Q: What is the target, and where does the binder sit?

A: It is a transport-related membrane-fusion protein from Legionella cincinnatiensis, possibly just one domain. A nanobody sits against several of its strands and neighbouring loops. All structures and outcomes here are computed, not measured.

Q: These are the sequences, each numbered sequentially.

Target: MESCCLGYTEVWFTLDIPPKTVMLPVNTLLFRAQGLQVASLDKDDKVVLKSITVRRDFGSKLEIATGVLPGDRIILNPSDGITNGETVRVVS

Starting nanobody: QVQLVESGGGLVQAGGSLRLSCAASGRTDDIFIGGWFRQAPGKEREFVAVVLWGGGGTDYAHSVKGRFTISRDNAKNTVYLQMNSLKPEDTAVYYCAVALYYSEYPGYFYWGQGTQVTVSS

Computed backbone of the complex, before any changes:
């Protein structure tokens, strides 16, 4: 692609199915001084950083206690510098 | 509640090495993640490195990748940061941080008091 994009971004789709838990891959986490975050996308493919808490670690995936809702799209392998309001190009 | 004690800071010449230690005590069974942040004078506290307590995965800030290595000693509930090829830009107070599984405050870290690292040119 030309100079306007950072390339393609993969996302994780969260589902609200029984059991009623939100599971995320460990490579969605951002480590910020404000706490643990994930980078979600709004309907316009813009980044929304969300603070989370983890209930349990199942190895490759984490059971999320708070901060992520069913239907959220969460960026995989987010860049260190990712910030609110960035537009990304989704590859699903 | 968790108490964190950092050690190993000091003065070192550029290109040198230091190893920081962070010993955790208290509710150590609930620790999910351990890591290091740093704060230079006049700057905001920034992420340096983390290790997941259960799975052992690690991640690093871009500015330290390849030079710093985070590790954990399961028997001692201690997190280490091996810092090699130090630069004057690495001068900061280094803070140990842990997050526990589930709390009523999303994403909250427990912090140590910090240890000074000074890298002279």
């Amino acid at each position: 692609m030309e100079s306007c994009c950072l390339g393609y971004t993969e996302v994780w789709f969260t589902l609200d199915i029984p059991p009623k838990t939100v599971m995320l891959p460990v490579n969605t986490l951002l480590f910020r001084a404000q706490g643990l975050q994930v980078a979600s996308l709004d309907k316009d493919d813009k980044v929304v950083l969300k603070s989370i808490t983890v209930r349990r670690d199942f190895g490759s995936k984490l059971e999320i206690a708070t901060g992520v809702l069913p239907g959220d799209r969460i960026i995989l392998n987010p860049s260190d510098g990712i910030t609110n309001g960035e537009t990304v190009r989704v590859v699903s | 509640q968790v108490q964190l004690v950092e050690s190993g800071g000091g003065l070192v010449q550029a290109g040198g090495s230091l190893r920081l230690s962070c010993a955790a005590s208290g509710r150590t069974d609930d620790i999910f993640i351990g890591g290091w942040f740093r704060q230079a004078p006049g700057k905001e506290r920034e992420f340096v490195a983390v290790v997941l307590w259960g799975g052992g995965g690690t991640d690093y800030a871009h500015s330290v990748k390849g030079r710093f290595t985070i590790s954990r000693d399961n028997a001692k509930n201690t997190v280490y940061l091996q810092m090699n090829s130090l630069k004057p830009e690495d001068t900061a107070v280094y803070y140990c941080a842990v997050a526990l599984y589930y709390s009523e405050y999303p994403g909250y870290f427990y912090w140590g008091q910090g240890t000074q690292v000074t890298v002279s040119s």

The binder's CDR3 residue Tyr101 lies against target Val54, Arg55, Arg56 and Asp57. Would Y101R tighten or loosen the predicted grip?

A: Loosen it. No reliable pose emerges, perhaps because the two target arginines repel the added positive charge.

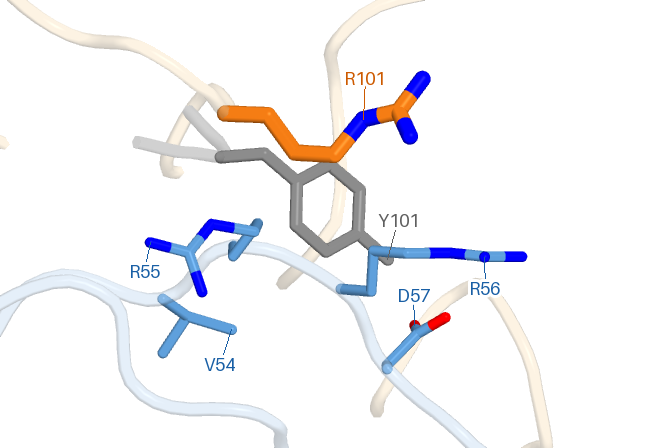
Y101R beside target Val54 to Asp57, with the old side chain gray, the new one orange and target residues blue. Only one of the repeated predictions is pictured each time, with dashes for its possible hydrogen bonds; the text counts only contacts that most of the models share.

Q: Ile33, in the binder's CDR1, touches target Phe31. With I33R, would predicted binding suffer?

A: Yes, badly. The placement becomes uncertain; a charged group probably suits this hydrophobic spot poorly.

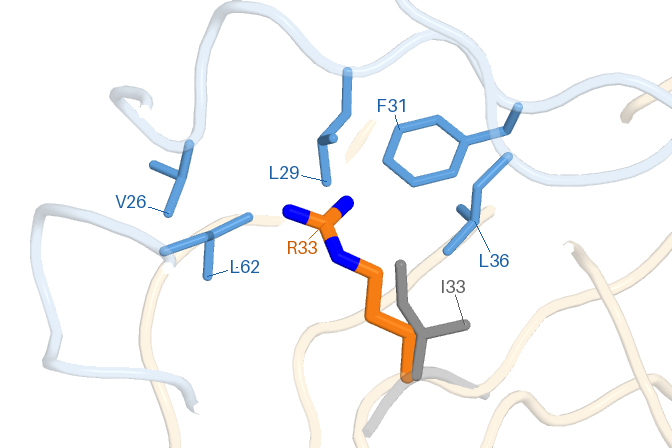
I33R, laid onto the earlier design's pose, near target Leu29, Phe31 and Leu36.

Q: Binder Gly55, in CDR2, grazes target Asp57. If I introduce G55T, does predicted binding go down?

A: No, it goes up. Threonine rests against target Gly59, plausibly adding surface that glycine cannot offer. G55T joins the running best.

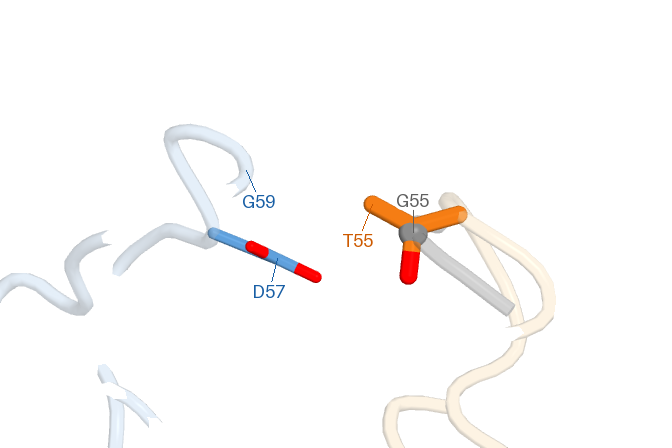
G55T with target Asp57 and Gly59.

Q: Binder Gly107, in CDR3, makes backbone hydrogen bonds with target Leu36 and Ile52. Is predicted binding lower or higher after G107I?

A: Much lower, with no dependable pose. Backbones this close probably leave no room for a branched side chain.

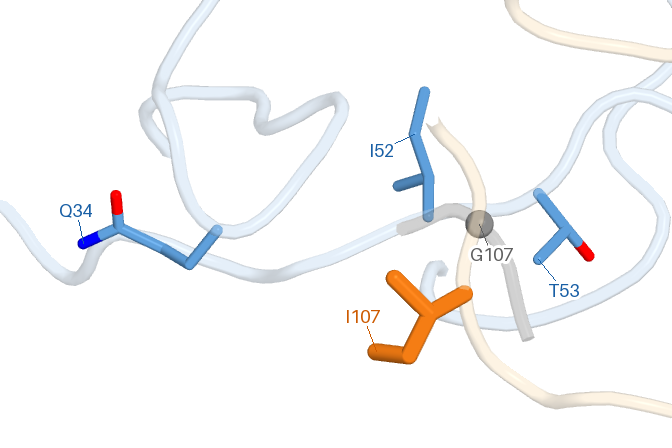
G107I near target Gln34, Ile52 and Thr53.

Q: Binder Phe32, in CDR1, spans target Leu36, Val54, Asp57 and Leu62. Is the F32R variant predicted to improve on the running best?

A: No, it is roughly equal and is not kept. Arginine still reaches target Val54 and hydrogen-bonds to the Arg55 backbone, while binder Thr55 bonds to target Asp57. These polar gains may offset the lost packing.

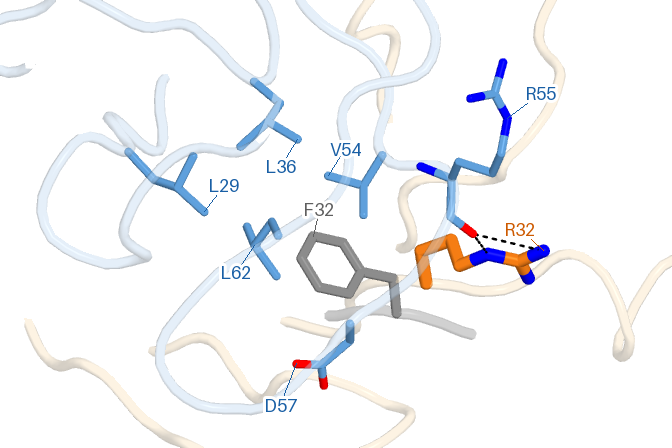
F32R among target Leu36, Val54, Arg55, Asp57 and Leu62.

Q: Would F32T, replacing that same ring, tighten or loosen the modelled grip?

A: Loosen it greatly. No trustworthy pose results; threonine is probably too short to bridge the patch.

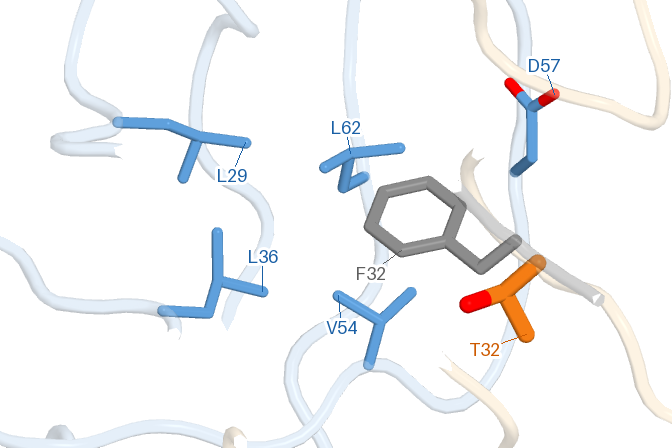
F32T near target Leu36, Val54, Asp57 and Leu62.

Q: Binder Phe109, in CDR3, rests on target Gly35 and Leu36. If F109L were made, would predicted binding suffer?

A: No, it would improve. Leucine meets target Phe31 and Gly35, and binder Phe32 picks up target Leu29. The smaller side chain may let the surfaces settle together. F109L is carried forward.

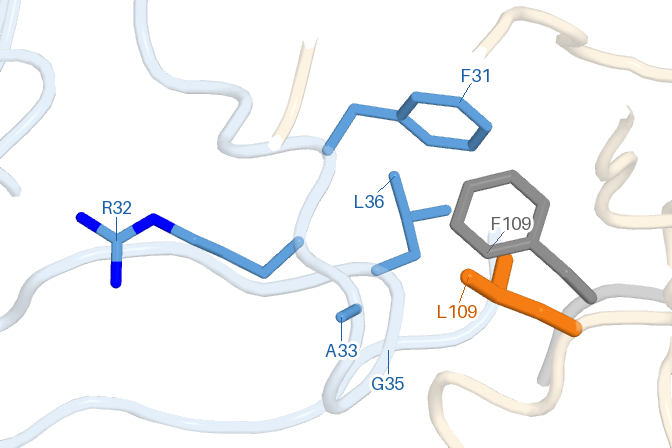
F109L with target Phe31, Gly35 and Leu36.

Q: Binder Phe32 now touches target Leu29, Leu36, Val54, Asp57 and Leu62. If I introduce F32L, does predicted binding go down?

A: Yes, sharply. Of those partners, leucine retains only Val54. Since arginine was tolerated, reach seems to matter more here than hydrophobicity alone.

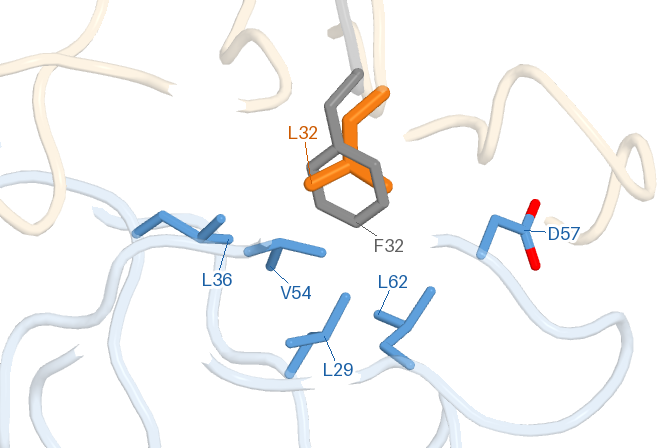
F32L among target Leu29, Leu36, Val54, Asp57 and Leu62.

Q: Binder Tyr102, in CDR3, pairs backbones with target Val54, lies against Arg55 and hydrogen-bonds to that arginine's backbone. Is predicted binding lower or higher after Y102N?

A: Higher, so the mutation stays. Asparagine keeps the pairing and packing but loses the bond to target Arg55. The ring appears dispensable, though the contacts do not explain the gain.

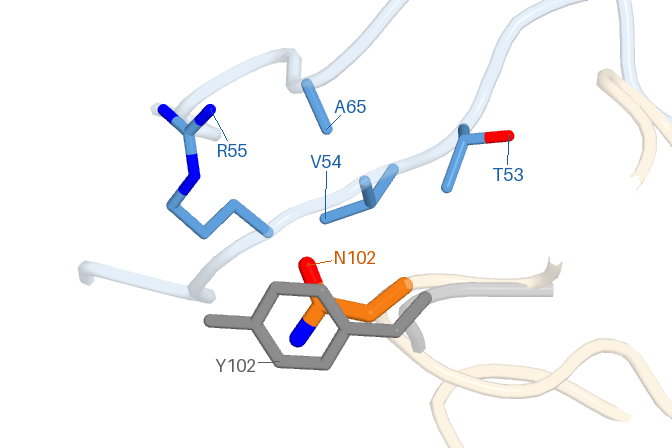
Y102N beside target Thr53, Val54 and Arg55.

Q: Binder Ile33 now contacts target Phe31 and Leu36. Is I33M a predicted improvement on the running best?

A: No, a step backward. Methionine keeps both partners, but binder Phe32 loses target Leu29, and binder Ser103 loses a backbone hydrogen bond to target Thr53. Isoleucine's stiffer, branched shape may brace its surroundings better.

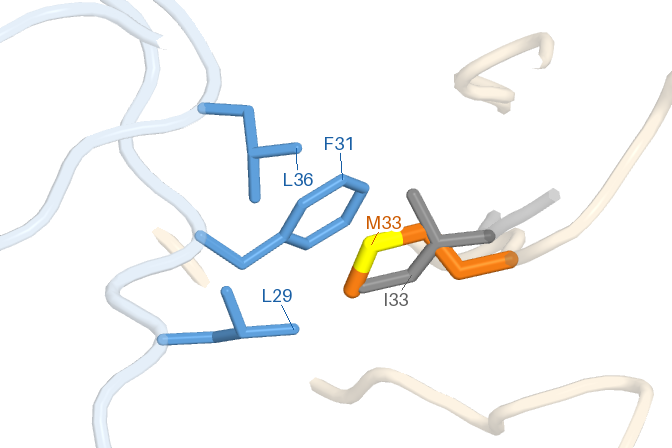
I33M with target Leu29, Phe31 and Leu36.

Q: Binder Leu52, in CDR2, sits against target Val26. Would L52M tighten or loosen the predicted grip?

A: Neither, likely, so leucine stays. Methionine adds target Leu29 while binder Ile33 loses target Leu36, perhaps an even trade.

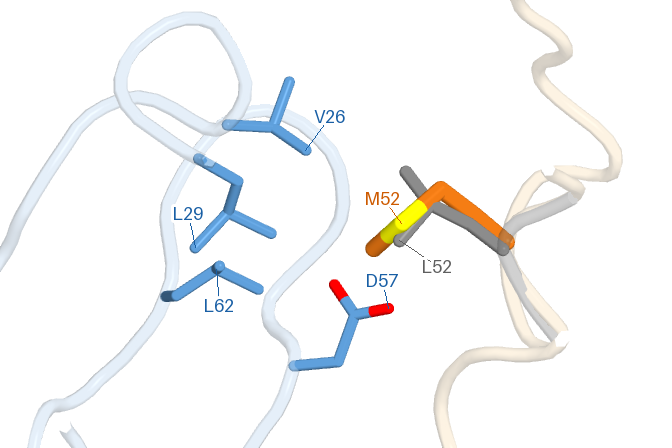
L52M near target Val26 and Leu29.

Q: Binder Leu109 touches target Phe31 and Gly35. With L109D, would predicted binding suffer?

A: Yes, severely. Aspartate finds no lasting partner, and the pose shifts, pulling the binder's framework Phe37 off target Phe31 and Arg32. Burying a charge there is probably too costly.

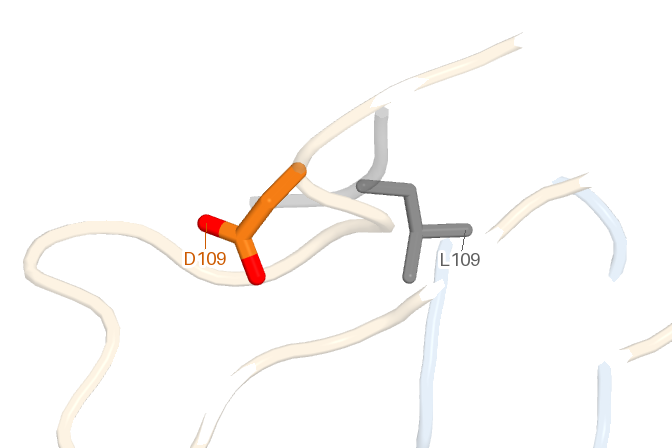
L109D, with the old binder laid onto the new pose and no target residue close enough to draw.

Q: If I introduce L109V at that same contact, does predicted binding go down?

A: Yes, steeply. Valine touches target Phe31, Gly35 and Leu36, yet binder Phe32 loses target Leu29 and Asp57, and binder Ile33 loses target Leu36. Its shorter shape may seat CDR1 less well.

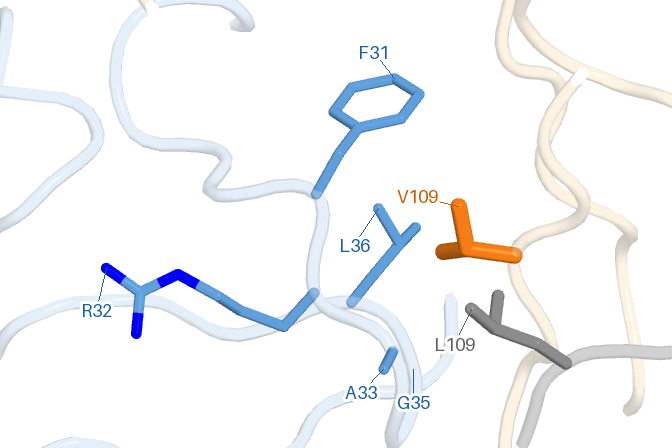
L109V with target Phe31, Gly35 and Leu36.

Q: In the binder's CDR2, Gly54 skims target Asp57 and Gly57 has no steady partner. Is predicted binding lower or higher after G54S with G57R?

A: Essentially the same, and neither is kept. Serine hydrogen-bonds to target Asp57 and arginine meets target Val26, but binder Thr55 leaves target Gly59, possibly cancelling the gains.

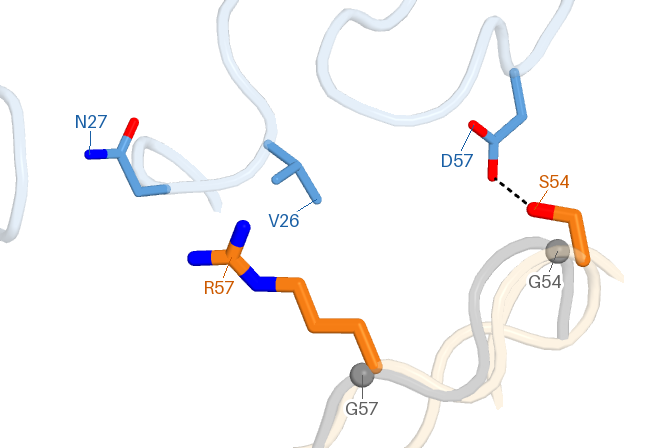
G54S and G57R near target Val26, Asn27 and Asp57.

Q: Binder Ala97, at the base of CDR3, only brushes target Phe31. Is A97F predicted to improve on the running best?

A: No, it is a large step backward. The new ring reaches target Phe31, but binder Phe32 loses target Leu29, Asp57 and Leu62. The extra bulk may wedge the surfaces apart.

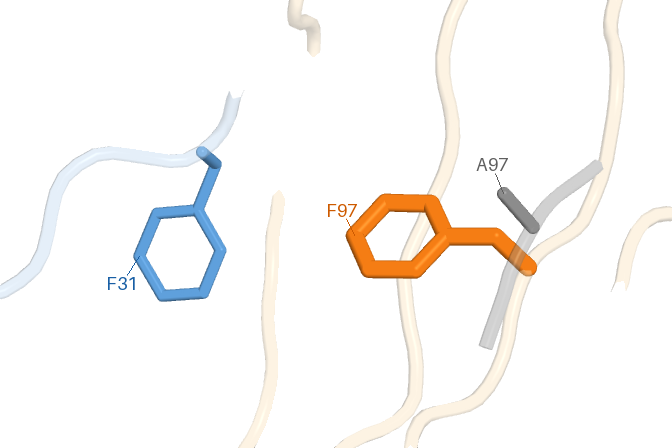
A97F beside target Phe31.

Q: Binder Tyr101 lies along target Val54 to Asp57, while binder Asn102 pairs backbones with target Val54 and touches Arg55. Would Y101L with N102Q tighten or loosen the predicted grip?

A: Tighten it, and both are kept. Leucine contacts target Val54 and Arg56, and glutamine preserves asparagine's contacts. Binder Gly54 gains a backbone hydrogen bond to target Asp57, although the contacts from binder Phe32 to target Leu29 and binder Ser103 to target Thr53 disappear. The loop may fit the strand better, but neither mutation can be credited alone.

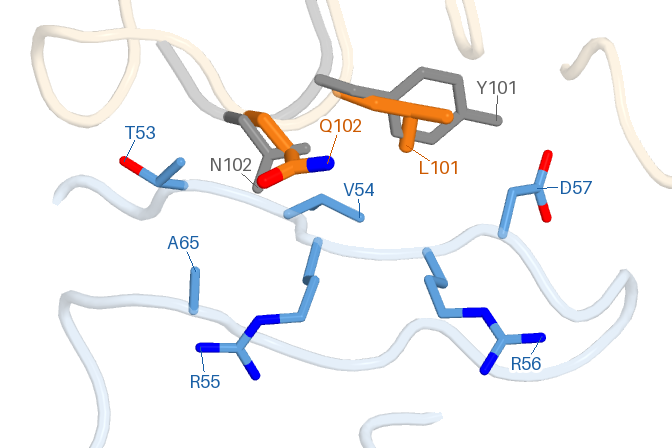
Y101L and N102Q along target Thr53 to Asp57.

Q: Which design is best overall?

A: The one carrying G55T, Y101L, Y102Q and F109L relative to the start. It is predicted to bind far better, with a confidently modelled interface.

Its sequence is: QVQLVESGGGLVQAGGSLRLSCAASGRTDDIFIGGWFRQAPGKEREFVAVVLWGTGGTDYAHSVKGRFTISRDNAKNTVYLQMNSLKPEDTAVYYCAVALLQSEYPGYLYWGQGTQVTVSS

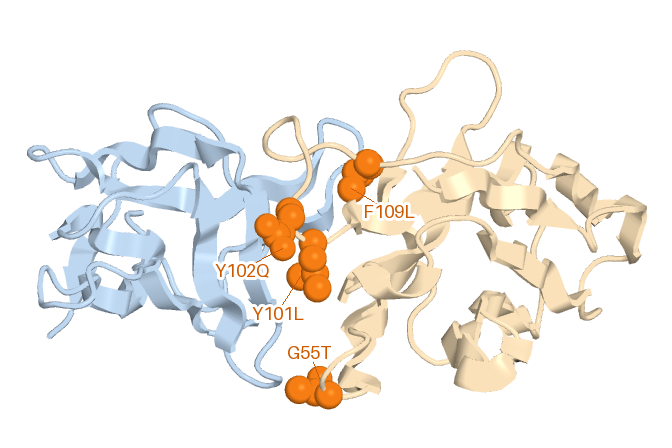
The whole final complex, target pale blue and binder pale orange, with side chains that differ from the start as orange spheres.

Q: What does this target want from a binder?

A: The predictions favor a closely fitted hydrophobic cradle for target Phe31, built from binder Ile33, Phe37, Phe47, Val50 and Leu109. Among the residues tried, isoleucine does best at 33 and leucine at 109, with a small alanine nearby at 97. Binder position 32 needs reach toward target Leu36, Val54 and Leu62: phenylalanine serves, and arginine does about as well.

They also favor backbone pairing through binder Gly107 and position 102, where an amide side chain suits. Leucine works at binder position 101 alongside Gln102, threonine helps at 55, and 52 accepts leucine or methionine.

They disfavor arginine at binder positions 33 and 101, aspartate or valine at 109, shorter side chains at 32, and bulk at 97 or 107.